Student: The target is a cupin domain-containing protein from Gimesia: MAIPHAESGTIIKIDPLKQKLSETKTHTLAKTDKLEIIRLVMKKGKEISPHSSPGPITVQCLEGRVQFSTQGKDLDMVPGNLTFLNGGETHSVKAIEDSSLLLTLQIMKH

The starting design is a 73-residue minibinder: GSSSRRRRERRRRFLRALEELRREMRENGVSSGYGKYIKLRADIIDEIEDEEEREELLRIAEEAVREVRRELQ

The two are predicted to dock like this:
């Protein structure tokens, strides 16, 4: 089922999905021409290999545990942890447990 | 066979999602495609058990992003 994008000025609930996590797919929570907010859902053991966002991005662990790798280092992220990257900085993610992350990114003009 | 049919159906789904990604990037810039790219990875590519198929589709997706980036420069 598609999850509708939030309207400006409304509350977006980002609580842990817990039992619902296994049936939830990665989805956009809000998107404008300048900003996108995404809940990334990863099953234990899955990886997203190295890539970058053209614009700056924040990555916040909402539930679970991930290894976030960037700039030659590995970050062990647990709920409540947040990191950010400038645009163009390469990173990868490995889910150590079933996890969801909040991604917030600036959409850059090409 | 049934495994061949599933592979063809998965490839069709992949190509549709990839077309949507290309369209988003071409219309609104490569950066605007990030959400569709991550969904393509998480929902389709990373669910593929066969390593050869998974790597092939990943290569195609990454080349599509590079291709549009070059077009827009």
């Amino acid at each position: 089922m598609a999850i509708p994008h939030a309207e400006s000025g409304t509350i977006i609930k980002i609580d842990p999905l817990k039992q619902k996590l296994s049936e939830t797919k990665t989805h956009t929570l809000a998107k404008t021409d300048k900003l996108e907010i995404i809940r990334l859902v990863m099953k234990k053991g899955k990886e997203i290999s190295p890539h970058s966002s053209p614009g700056p991005i924040t990555v916040q662990c909402l539930e679970g545990r991930v290894q976030f790798s960037t700039q030659g280092k590995d970050l062990d992220m647990v709920p409540g942890n947040l990191t950010f990257l400038n645009g163009g900085e390469t990173h990868s993610v490995k889910a150590i447990e079933d996890s969801s992350l909040l991604l917030t990114l600036q959409i850059m003009k090409h | 066979g049934s495994s061949s049919r599933r592979r063809r159906e998965r490839r069709r789904r992949f190509l549709r999602a990839l077309e949507e990604l290309r369209r988003e990037m071409r219309e609104n810039g490569v950066s605007s495609g990030y959400g569709k790219y991550i969904k393509l990875r998480a929902d389709i590519i990373d669910e593929i058990e066969d390593e050869e198929e998974r790597e092939e589709l990943l290569r195609i997706a990454e080349e599509a992003v590079r291709e549009v980036r070059r077009e827009l420069q």

How does it sit?

Tutor: Mainly on its second helix. Binder Ser31 rests against target Pro54, Ile107 and Met108, while binder Tyr34 lies among target Ile38, His51, Ser53, Ile57 and Leu105. From the first helix, binder Glu24 forms a salt bridge with target Lys31. All structures and outcomes here are computed, not measured, and real binding may differ.

Student: Is E24R/K39E predicted to strengthen or weaken binding?

Tutor: Predicted to weaken it greatly. Binder Glu24 pairs with target Lys31, and binder Lys39 leans on target Thr26. With both charges reversed, no reliable placement emerges. Repulsion from target lysines is plausible, but neither substitution can be blamed alone.

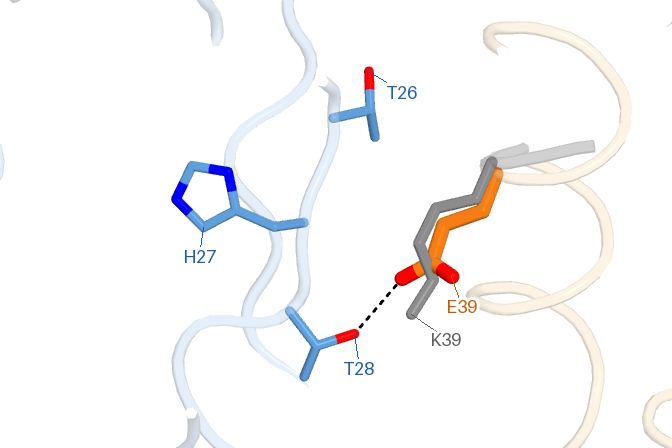
K39E beside target Thr26, His27 and Thr28, with the old side chain gray, the new orange and target residues blue. In every panel, a dashed line is a polar contact in that particular model; some don't hold up in repeat predictions, and the text doesn't count them.

Student: What would you expect S32Q/R41Y to do to binding?

Tutor: Probably weaken it severely. Binder Ser32 and Arg41 hydrogen-bond to target Lys31 and Ser49, respectively. The replacements may fit these polar sites poorly, though the variant's position is too uncertain to tell.

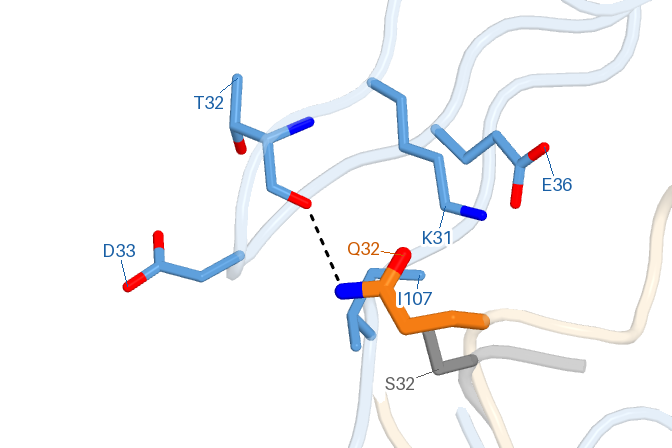
S32Q near target Lys31, Glu36 and Ile107.

Student: Rate Y34F/I45E as a modification.

Tutor: Beneficial, most likely, and it becomes the working design. Without its hydroxyl, binder residue 34 loses a hydrogen bond to target His51 and lies along target His51 through Pro54 as the binder shifts. Binder Glu45 gains a backbone hydrogen bond to target Lys46, where isoleucine had no lasting contact. The bridge to target Lys31 is lost. Either substitution could drive the gain.

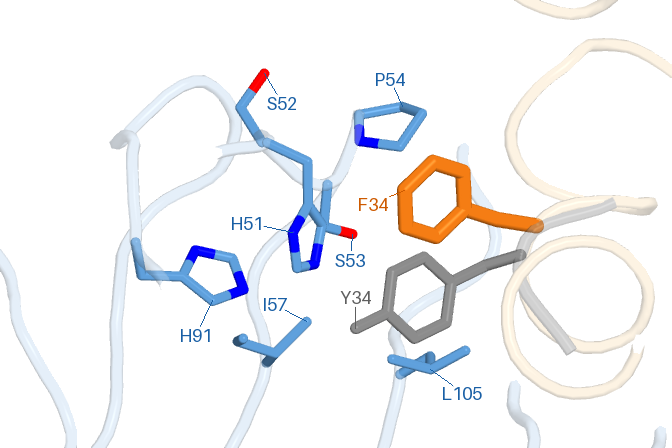
Y34F among target His51, Ser53, Pro54 and Leu105.

Student: With G1H, would you call it a stronger or weaker binder?

Tutor: Neither; predicted binding is comparable. Neither residue holds on to the target from this end of the binder, and glycine stays.

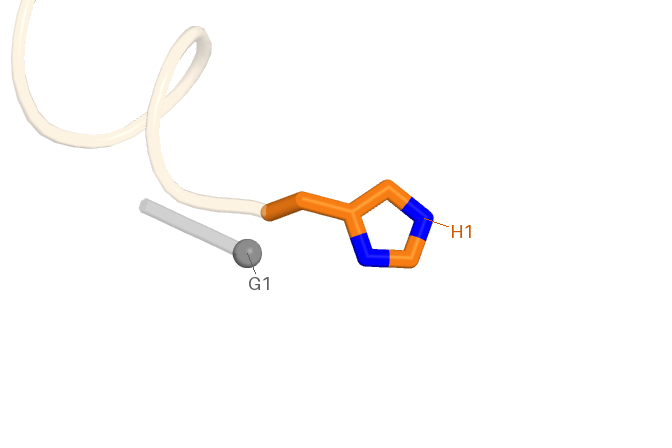
G1H, with no target residue close enough to draw.

Student: Rank K39R/R41E against the working design.

Tutor: They look equivalent in the prediction, so neither substitution is kept. Binder Arg39 gains a hydrogen bond to target Thr28 and a salt bridge to target Glu36, while binder Glu41 gives up the hydrogen bond to target Ser49. Gain and loss may cancel.

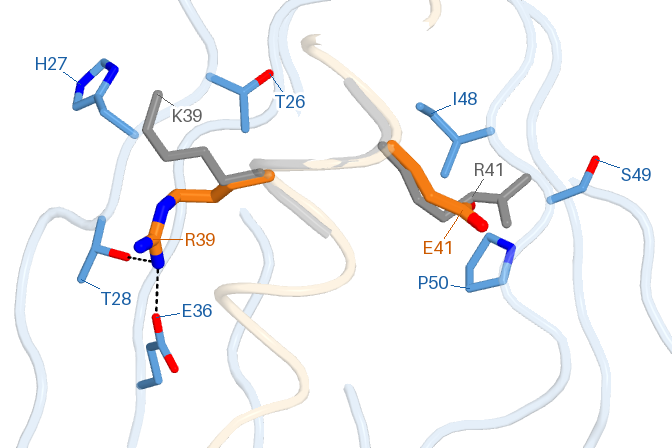
K39R/R41E with target Thr28, Glu36 and Ser49.

Student: Would it bind better or worse after G29R?

Tutor: Far worse, by prediction. Binder Gly29 only grazes target His110, and arginine finds no steady partner. The contacts explain little; perhaps this loop needs glycine's backbone flexibility.

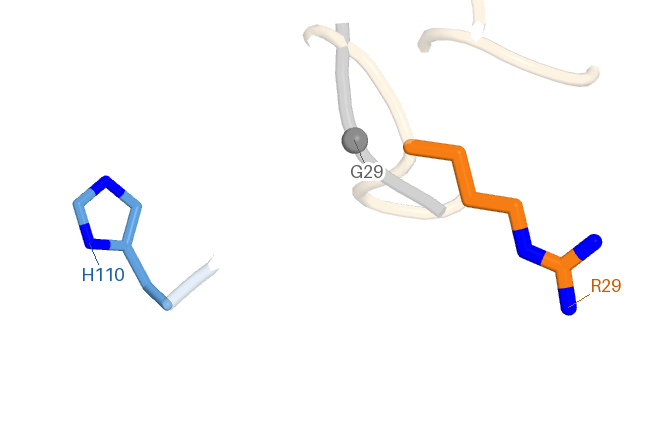
G29R near target His110.

Student: Is K39E/E45K predicted to strengthen or weaken binding?

Tutor: Predicted to weaken it sharply. Binder Lys39 hydrogen-bonds to the backbone of target Thr26, and binder Glu45 sits by target Lys46. The variant cannot be placed confidently. Both reversals might bring like charges together, and this is the second poor step containing K39E, though never alone.

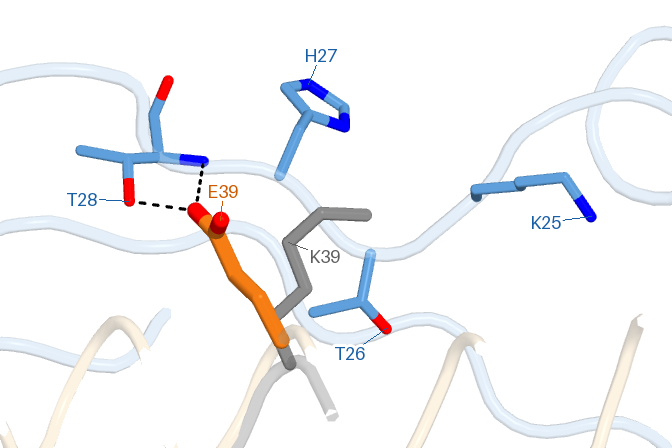
K39E beside target Lys25 through Thr28.

Student: What would you expect from S31L?

Tutor: Probably much weaker binding. Leucine retains binder Ser31's packing partners but loses the hydrogen bond to the backbone of target Met108, and binder Phe34 loses touch with target His51 and Ser52. A small hydroxyl side chain seems to suit this spot better than hydrophobic bulk.

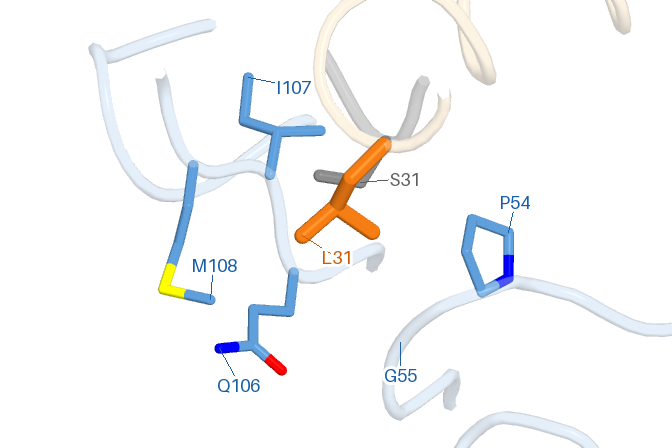
S31L against target Pro54, Ile107 and Met108.

Student: How do you rate K39Q/E62L?

Tutor: Harmful, most likely. Binder Gln39 merely brushes target Thr26, and binder Leu62, on the third helix, cannot keep glutamate's hydrogen bond to target Ser49. Binder Asp46 also loses its bridge to target Lys25. These polar losses may add up.

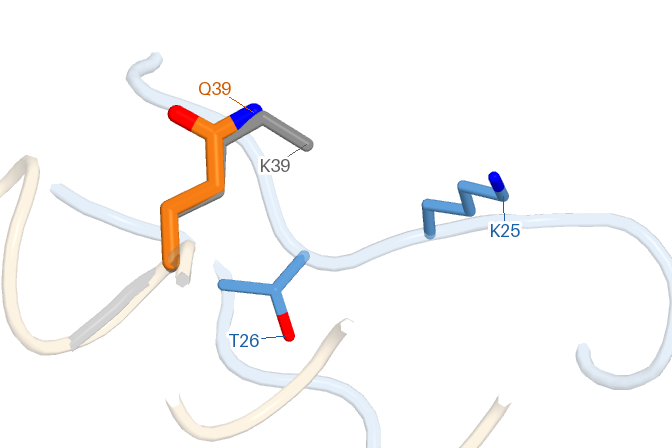
K39Q near target Lys25 and Thr26.

Student: Would F34E/R41S make a stronger or weaker binder?

Tutor: Much weaker, the prediction says, with no dependable bound arrangement. A charge replaces the binder ring lying along target His51 through Pro54, and burying charge is usually costly. Binder Ser41 may also be too short to reach target Ser49.

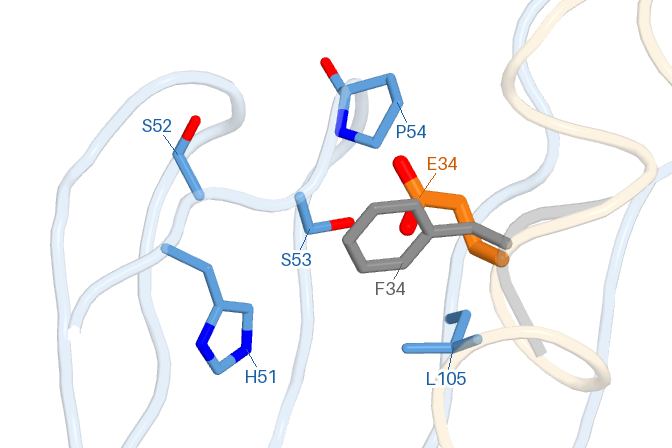
F34E laid onto the earlier design's pose, beside target His51 through Pro54 and Leu105.

Student: Which binds more strongly, I38A/E62K or the working design?

Tutor: The working design, as modelled. Binder Ala38 loses isoleucine's light touch on target Leu40 and Leu103, and binder Lys62 loses the hydrogen bond to target Ser49. Either loss could matter.

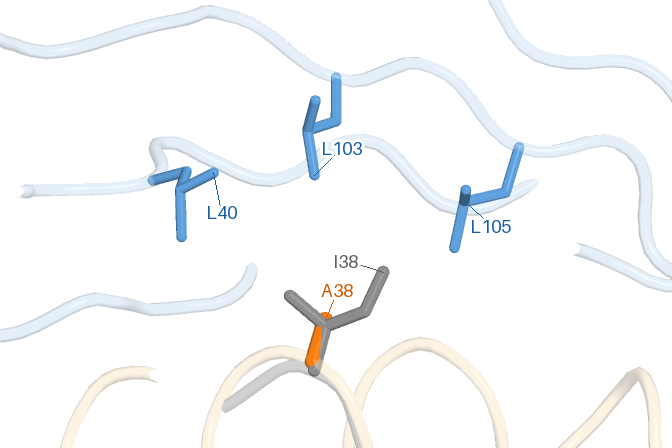
I38A facing target Leu40, Leu103 and Leu105.

Student: Better or worse after D46T?

Tutor: Neither; binding is expected to be similar, and aspartate stays. Binder Asp46's salt bridges to target Lys25 and Lys43 vanish. They may be worth little, or new contacts, including binder Lys39's hydrogen bond to target Thr28, may compensate.

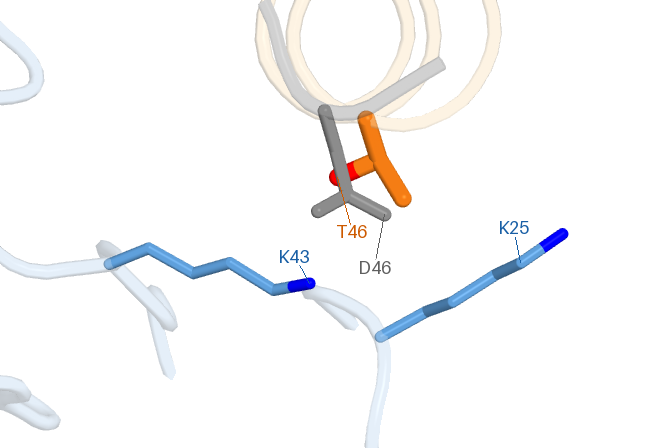
D46T near target Lys25 and Lys43.

Student: Is S32W/F34L predicted to strengthen or weaken binding?

Tutor: Predicted to weaken it. Binder Trp32 keeps the backbone hydrogen bond and adds packing against target Lys31 and Ile107, but binder Leu34 no longer reaches target His51 or Ser52. Losing the flat ring may outweigh the added packing, although tryptophan could itself be unfavorable.

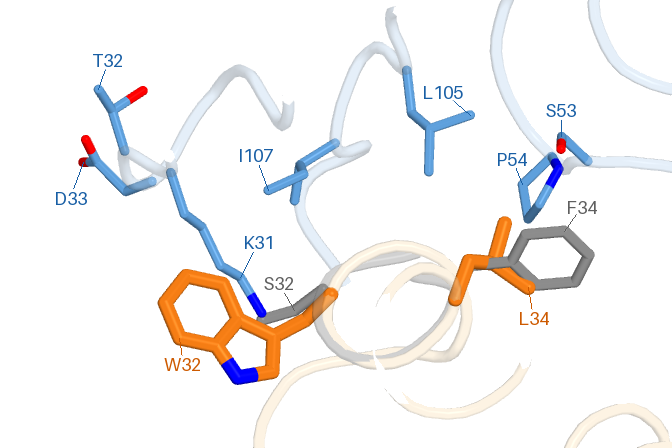
S32W/F34L with target Lys31, Ser53, Pro54 and Ile107.

Student: What would you expect R41K to do, if anything?

Tutor: Probably strengthen binding, and it joins the working design. Binder Arg41 hydrogen-bonds to target Ser49; lysine bonds to both that serine's side chain and its backbone, and rests against target Ile48. The slimmer side chain seems to fit better while keeping the charge. Binder Glu24 also regains its bridge to target Lys31.

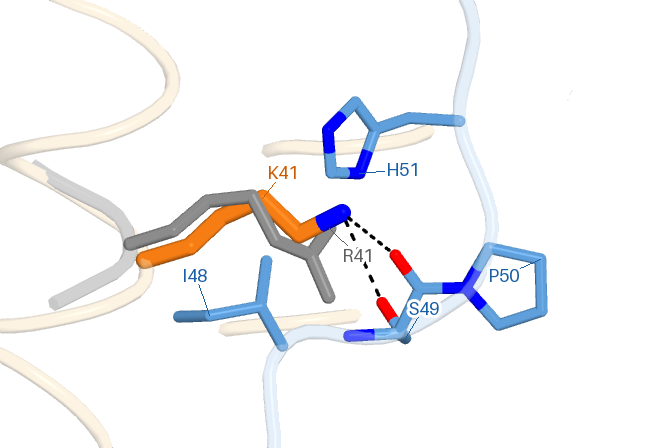
R41K beside target Ile48 through His51.

Student: Rate R22E/D43H.

Tutor: Beneficial, most likely, and both are carried forward. Binder Asp43 hardly reaches the target, whereas histidine hydrogen-bonds to the backbone of target Thr26, a bond binder Lys39 gives up. Binder Ile38 settles against target Leu103 and Leu105. Binder residue 22 has no steady contact either way, so histidine offers the more visible explanation, but this step does not separate them.

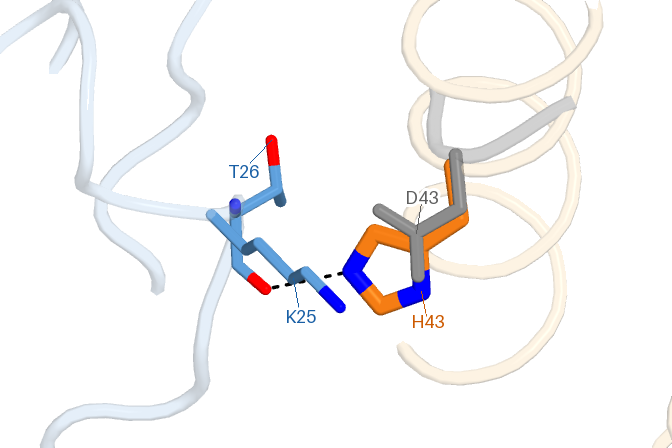
D43H beside target Lys25 and Thr26.

Student: If E45K/E47A were made, would the binder be stronger or weaker?

Tutor: Far weaker in the prediction, so both glutamates stay. Binder Ala47 cannot keep the salt bridge to target Lys25. Binder Lys45 exchanges a hydrogen bond with target Lys46 for one to the backbone of target Glu47. Removing two acids and adding a base probably suits this lysine-rich patch poorly.

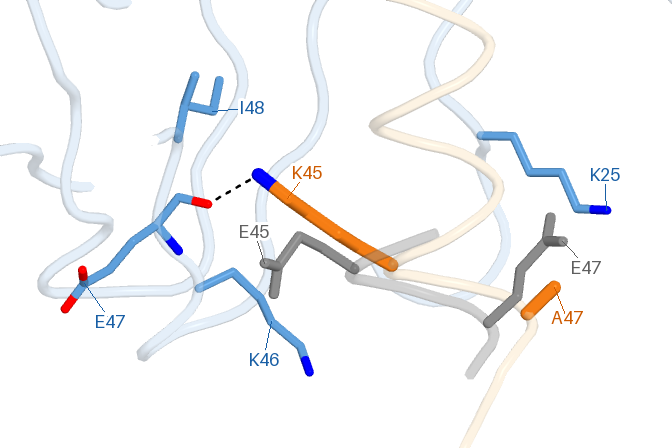
E45K/E47A near target Lys25, Lys46 and Glu47.

Student: Which design comes out best overall?

Tutor: The one carrying R22E/Y34F/R41K/D43H/I45E, predicted to bind far better than the start, with a confidently modelled interface: GSSSRRRRERRRRFLRALEELEREMRENGVSSGFGKYIKLKAHIEDEIEDEEEREELLRIAEEAVREVRRELQ

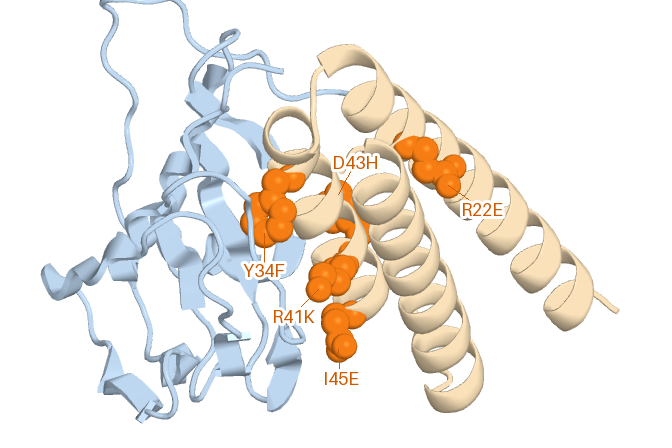
The final complex, with the target pale blue, the binder pale orange and side chains differing from the start as orange spheres.

Student: What does this target want from a binder?

Tutor: The predictions favor a helix with a hydrophobic center and polar contacts on either side. Centrally, they favor an aromatic ring at binder position 34, against target His51 through Ser53, His91 and Leu105, and isoleucine at binder 38, against target Leu103 and Leu105. At one end, they favor glycine at binder 29 and a small serine at binder 31, bonding to the backbone of target Met108.

Further along, they favor a positive side chain at binder 39, near target Thr26 through Thr28, and lysine at binder 41, which shares target Ser49 with binder Glu62. Binder His43 reaches the target backbone, and glutamates at binder 24, 45 and 47 face target lysines. Among these positions, only 29, 31 and 41 are tested singly; the other preferences are inferred from pairs.

They disfavor arginine at binder 29 and leucine at binder 31, along with combinations that remove the binder's ring at 34, shrink 38, put an acid at 39, replace the glutamate at 62, or strip the acids from 45 and 47.